Editing a nanobody against a DUF596 protein

The target is a DUF596 domain-containing protein from Enterobacterales, or possibly one domain of it: MKPIIPDSLYEERAYTLEGMAIDALWGVSCPDEDIWNDAFPFEEKKEYFFAFLQRLLQDGKIKLASRGKFLEGSVDEQIALYREKFPKNQEEMDADAFDGFWFLTEECPGGIVWIHDSGYEDWT

The starting binder is a nanobody: QLQLVESGGGLVQAGGSLRLSCTASGSTTFMGWFRQGPGKEREFVAVISSSFGRIYYVDSVKGRFTISRDNAKNTLYLQMNSLKSEDTAVYYCAANGKGEPSLLYWGKGTRVTVSS

Numbering runs sequentially along each chain, not by an antibody scheme. The site centers on target F98, F101 and L104, a hydrophobic patch covered by binder F30, F34, F44, V47, Y56, N96 and L104 (both chains have a leucine at 104). To one side, the binder's CDR2 loop meets target M20, D23, A24, V28 and W36, while CDR3 reaches the target's C-terminal T124. All structures and effects on binding described here are computed, and none has been tested experimentally. Each step edits the baseline, meaning the best design so far.

Step 1 makes Y56F/S102D/L103I in the starting design, and predicted binding is greatly reduced. Binder F56 rests on target F98 as the tyrosine did. In CDR3, D102 exchanges a backbone hydrogen bond with target E106 for a bond to target S66, and I103 settles against target R67. Meanwhile binder N96 loses its packing on target L104, and binder G99 its bond to target T124. The loop seems to be reseated unfavorably, though no single edit can be blamed.

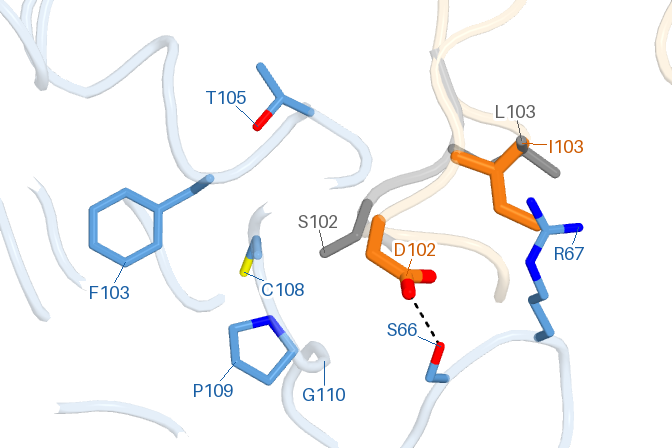
S102D and L103I near target S66 and R67, with old side chains in gray, new ones in orange and target residues in blue. These views use one predicted model apiece and draw its polar contacts as dashes; the text follows the consensus of the predictions, so the two can differ.

Step 2, N96V at the base of CDR3, improves predicted binding. The asparagine both touched target L104 and hydrogen-bonded to its backbone. Valine keeps only the packing, which suggests that a compact nonpolar group is worth more beside this leucine than the bond is. Binder F34 also gains target A97, binder K98 bonds to the backbone of target W123, and binder E43 no longer sits near the like-charged target D96. This design becomes the baseline.

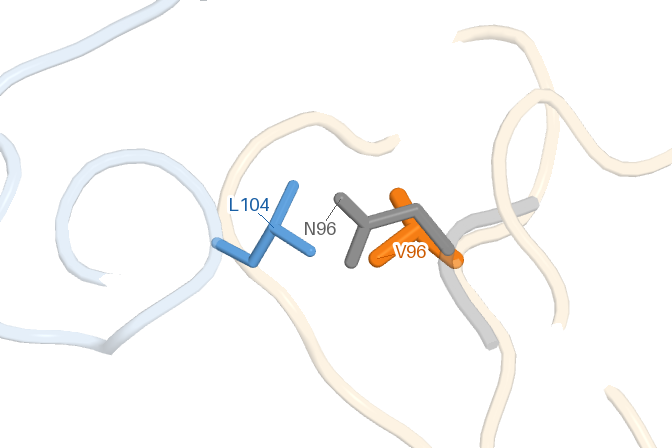
N96V beside target L104.

In step 3, L104R near the end of CDR3 sharply reduces predicted binding. The binder's leucine lay against target F101. Arginine instead forms a salt bridge with target E106 while pressing against the positively charged target R67. The pose shifts, and binder V96 comes off target L104. The salt bridge apparently cannot pay for the repulsion and the lost hydrophobic packing.

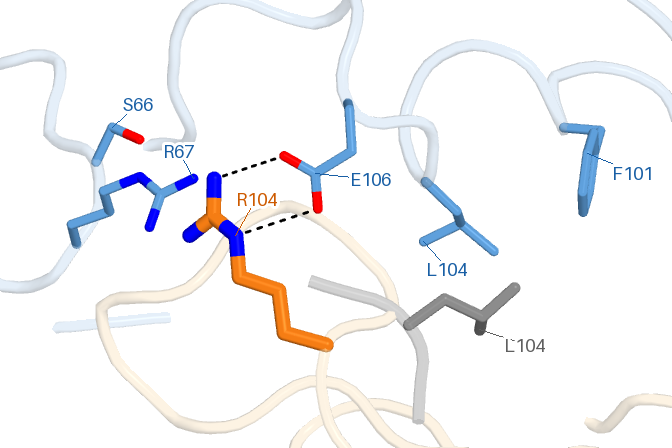
Binder L104R with target R67, F101, L104 and E106.

Step 4 tries F52W in CDR2, and predicted binding is reduced. Phenylalanine touches target T16, L17, M20, V28 and W36, and tryptophan keeps all but L17. The larger ring may fit this mostly nonpolar pocket less well in the current design.

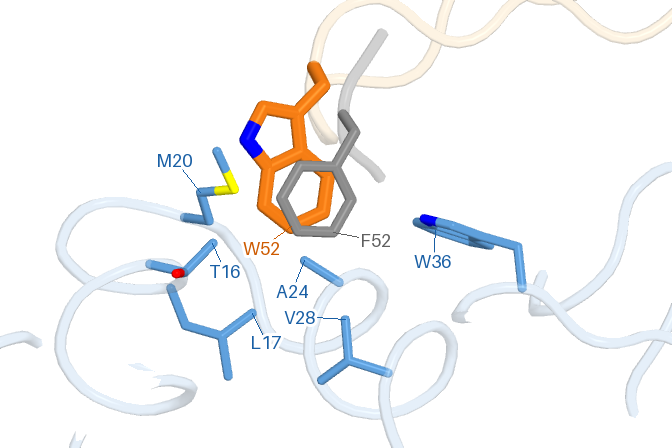
F52W among target T16, L17, M20, A24, V28 and W36.

With V96I in step 5, predicted binding is reduced. Isoleucine meets target L104 just as valine does, but binder F34 loses target A97. The space is probably tight enough that one extra carbon disturbs the neighboring framework contact.

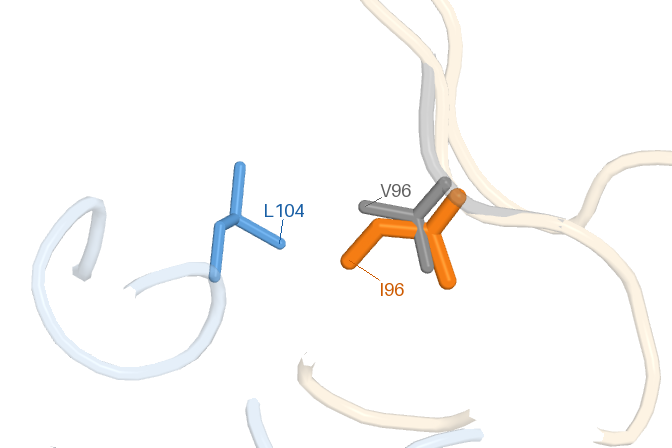
V96I next to target L104.

Step 6 changes all three CDRs with T29L/S51P/E100Y, and predicted binding is greatly reduced. In the baseline, binder S51 sits against target A24, while binder T29 and E100 only graze target T124. The variant cannot be placed reliably on the target, so there are no new contacts to interpret. Proline might distort CDR2, but its effect cannot be separated from those of the two bulky additions.

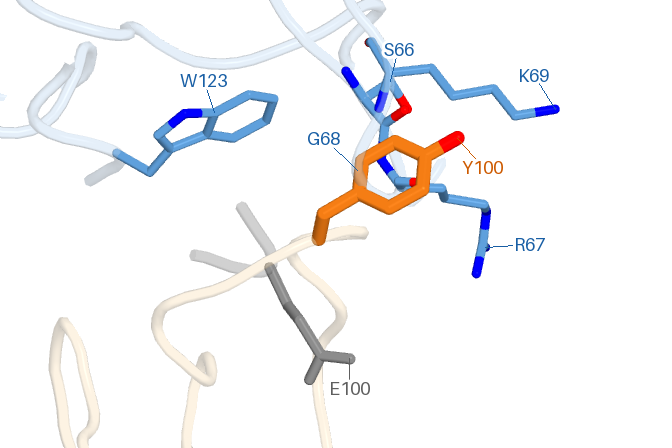
E100Y, superimposed on the baseline pose, near target S66, R67, G68, K69 and W123.

Step 7 puts K98Y into CDR3, which reduces predicted binding. Lysine makes a salt bridge with target D122 and a hydrogen bond to the backbone of target W123. Tyrosine offers only a hydrogen bond to D122, and the backbone bond of binder G99 moves from target T124 to W123. A few contacts appear elsewhere, but they seem not to replace a positive charge facing the target's acidic end.

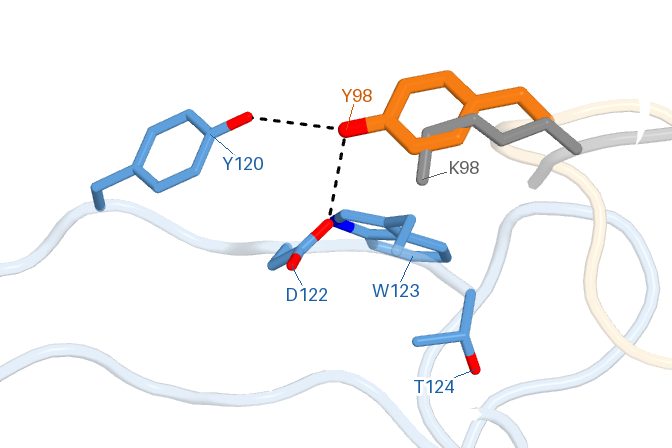
K98Y with target Y120, D122, W123 and T124.

Next door, G97A in step 8 reduces predicted binding. The glycine has no steady partner on the target, and alanine merely brushes target T124. Binder F34 loses target A97, and binder E43 again approaches target D96. A plausible reading is that the loop needs glycine's small size or backbone freedom to seat the rest of the binder.

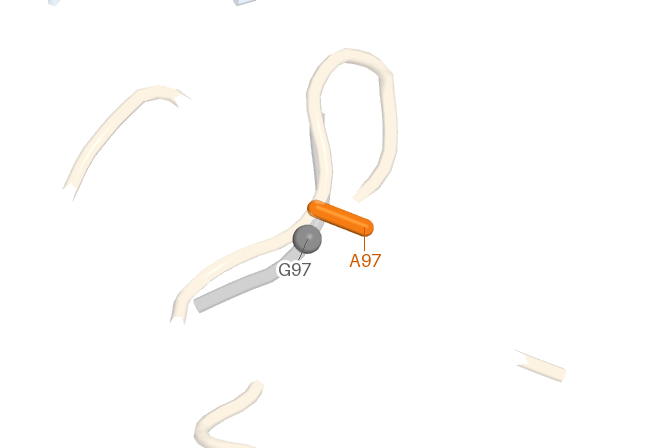
G97A, with no target residue close enough to draw.

Step 9 combines S51N/R54Y/G99L, and predicted binding is much reduced. All three original residues have partners: binder S51 touches target A24, binder R54 lies on target W36, and binder G99 pairs its backbone with target T124. The variant has no trustworthy pose, so which replacement does the damage is unknown.

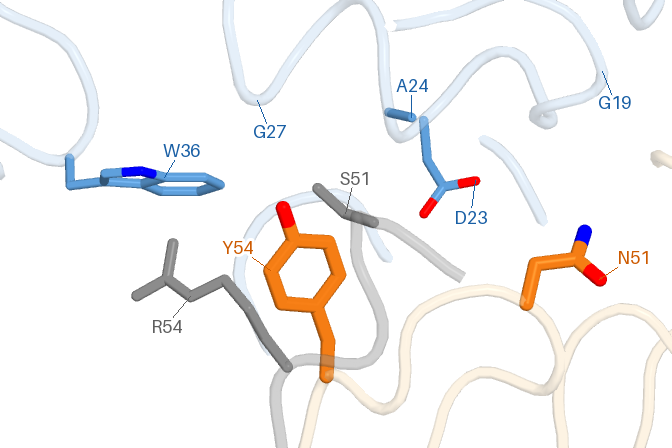
S51N and R54Y, superimposed on the baseline pose, near target D23, A24 and W36.

Step 10 is the single edit G99Y, and it strongly reduces predicted binding. Tyrosine lies against target W123, but the glycine's backbone bond to target T124 disappears, as does the bond from binder K98 to target W123. New contacts between binder T29 and target T124 do not compensate. This turn of CDR3 appears to work through its main chain, which a large side chain can pull out of register.

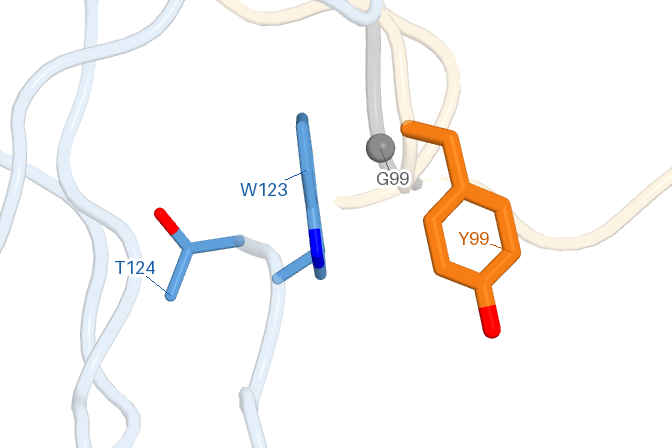
G99Y beside target W123 and T124.

For M31A at the end of CDR1, step 11, predicted binding is reduced. Neither residue touches the target consistently, yet binder F34 and F44 both lose target A97, and binder V96 loses target L104. Methionine likely supports the binding face from within the nanobody, where alanine would leave a cavity.

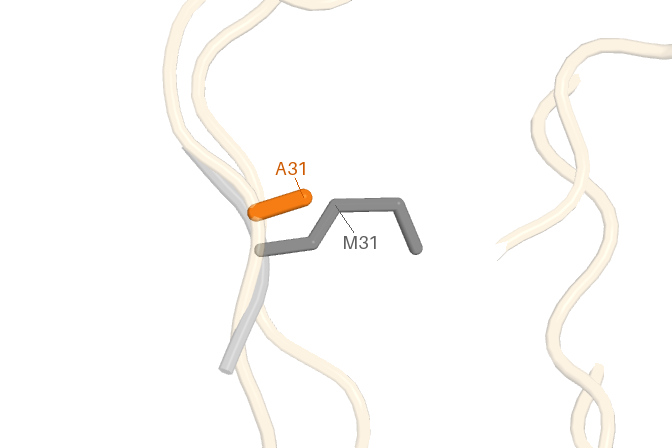
M31A, with no target residue within drawing range.

Step 12 makes F52I, and predicted binding is reduced. Where phenylalanine spans the pocket from target T16 and L17 to V28 and W36, isoleucine hardly reaches target M20. Binder S51 also slips off target A24. Hydrophobicity alone seems insufficient here without the length and flat surface of a ring.

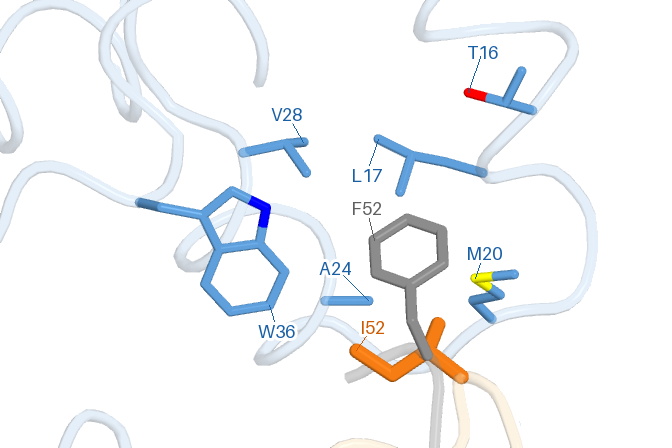
F52I among target T16, L17, M20, A24, V28 and W36.

In step 13, F52W/K98R/E100D improves predicted binding. Binder W52 contacts target M20, V28 and W36. Binder R98 keeps the salt bridge to target D122 and bonds to the backbone of target G19 in place of W123, while D100, like the glutamate, only skims target T124. The target's tail gains other partners, with binder T29 on T124 and binder G99 and P101 on W123. Since F52W alone was unfavorable, the gain presumably depends on one or both CDR3 edits, perhaps through arginine's greater reach and hydrogen-bonding capacity. All three edits enter the baseline.

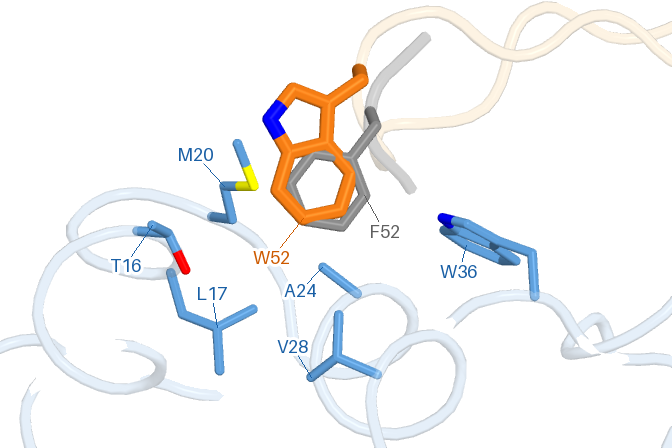
F52W with target M20, V28, W36 and their neighbors.

Step 14 applies V96N/R98K/D100E, leaving only W52 different from the start, and predicted binding is greatly reduced. Binder N96 recovers its bond to the backbone of target L104, but K98 now makes only glancing contact with target W123 and T124, with no salt bridge. Binder E100 stays marginal, and binder T29 loses target T124. The result fits a preference for valine at 96 and a well-engaged target tail, without dividing the cost among the edits.

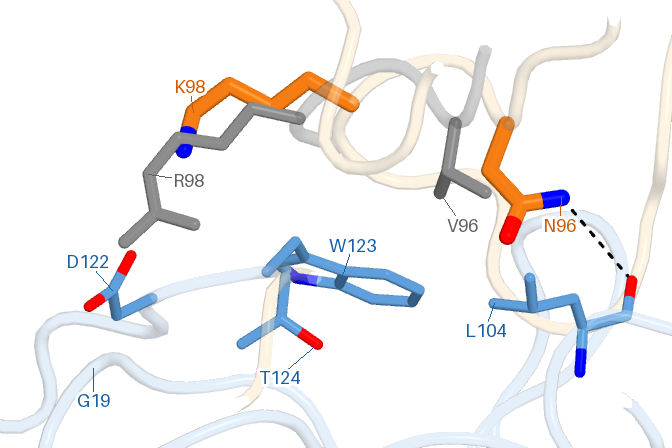
R98K and V96N with target G19, L104, D122, W123 and T124.

Step 15 introduces V47L in the framework just before CDR2, and predicted binding is improved. Both side chains lie against target F98, but leucine is longer and may fill the space beside the ring better. Binder F30 trades target F98 for A21, binder S49 bonds to target D23, and binder T29 bonds to the backbone of target T124, although binder G99 gives up its bond to target W123. L47 is carried forward in the baseline.

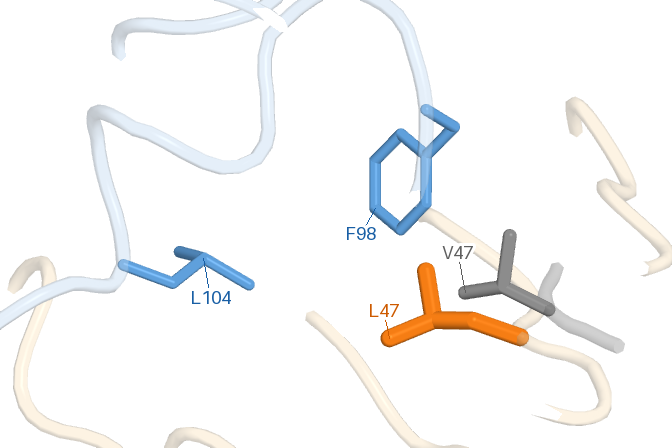
V47L beside target F98 and L104.

Step 16 tests L104R on this baseline, where it reduces predicted binding. Arginine again leaves target F101 for a salt bridge with target E106 next to target R67, and binder V96 again loses target L104. This time binder G99 gains backbone bonds to target R67 and G68, which may be why the penalty is smaller than in step 3.

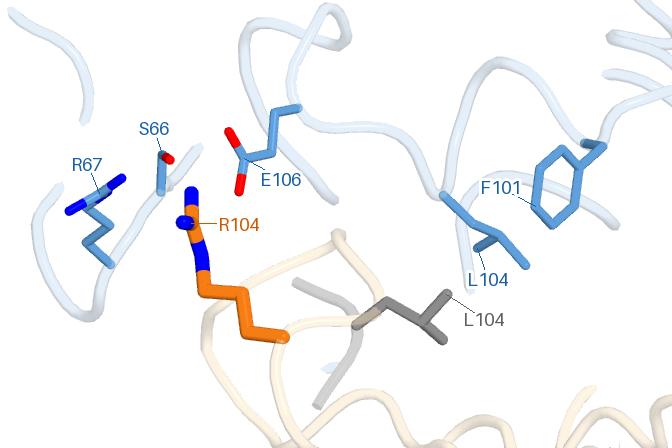
Binder L104R near target S66, R67, F101 and E106.

S102A in CDR3, step 17, leaves predicted binding essentially unchanged. Serine hydrogen-bonds to the backbone of target F103, whereas alanine sits loosely among target F103, L104, C108, G110 and G111. The bond may do little more than repay the cost of taking the hydroxyl out of water. The baseline keeps serine.

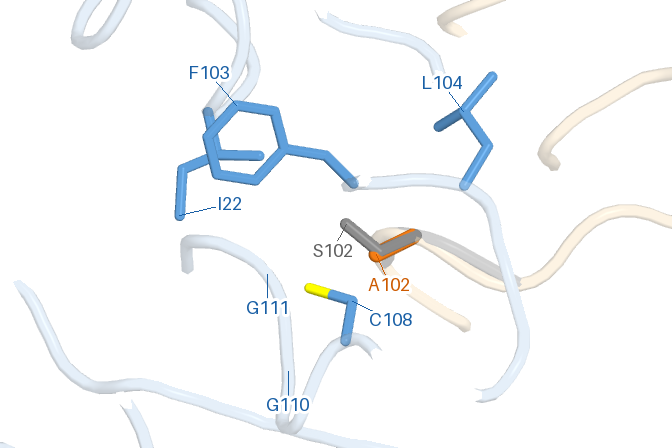
S102A among target F103, L104, C108, G110 and G111.

Step 18 joins L47V/S102A/L104R, and predicted binding is sharply reduced. Binder V47 still touches target F98, A102 lacks the bond to target F103, and R104 leaves target F101 for R67 and E106. The pose shifts, and binder F30, S51 and V96 lose target A21, A24 and L104, respectively. The single edits point to positions 47 and 104 as the likelier causes.

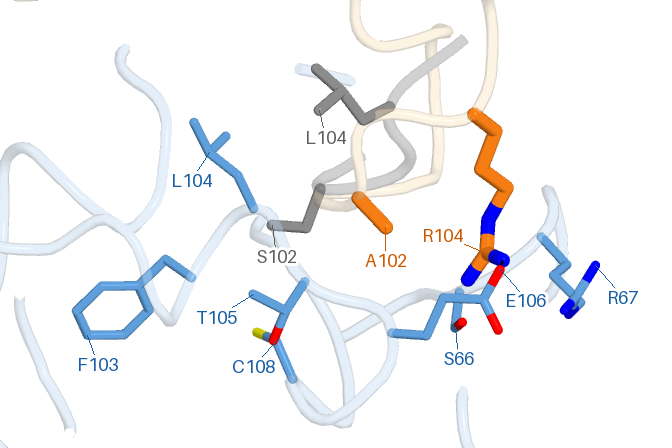
Binder S102A and L104R with target R67, F103, L104 and E106.

Step 19, I55T in CDR2, reduces predicted binding. Neither side chain has a lasting target contact, so the effect is probably indirect. Binder S51 moves from target A24 toward M20 and A21, binder Y56 bonds to target D23, and binder W52 loses target V28. Isoleucine may brace the loop in a way that the smaller, polar threonine cannot.

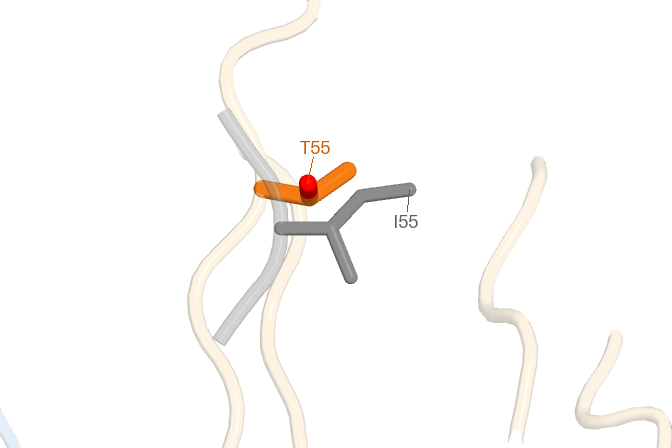
I55T, with no target residue near enough to show.

The best design is the one from step 15, carrying V47L/F52W/N96V/K98R/E100D, with predicted binding greatly improved over the start and a confidently modeled interface: QLQLVESGGGLVQAGGSLRLSCTASGSTTFMGWFRQGPGKEREFVALISSSWGRIYYVDSVKGRFTISRDNAKNTLYLQMNSLKSEDTAVYYCAAVGRGDPSLLYWGKGTRVTVSS

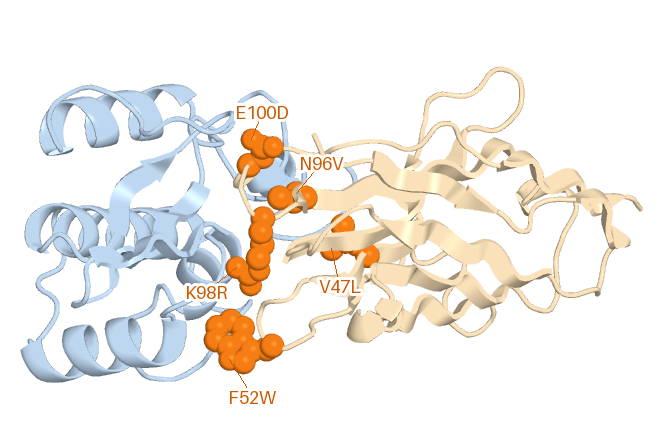
The whole final complex, with the target in pale blue, the binder in pale orange and the side chains changed from the start as orange spheres.

Against this target, the predictions favor a closely fitted nonpolar cover for the central patch. Binder F44, L47 and Y56 surround target F98, binder F34 and L104 cover target F101, and binder F30 and V96 meet target L104. Size matters: leucine is preferred to valine at 47, and valine to both isoleucine and asparagine at 96.

On one flank, they favor an aromatic ring at binder 52 against target M20 and V28, with tryptophan part of a gain only alongside K98R/E100D. Around it, binder S49 and S51 bond to target D23, and binder R54 lies on target W36. On the other flank, they favor a positive charge at binder 98 for target D122 and glycines at binder 97 and 99, with binder T29 and P101 against the target's tail. Binder 102 accepts serine or alanine.

The predictions argue against arginine at binder 104, even with its salt bridge, against tyrosine at 98 or 99, and against trimming binder M31 or I55, which seem to shape the interface from behind. Combined edits that replace binder S51 are also disfavored, though that position is never tested alone.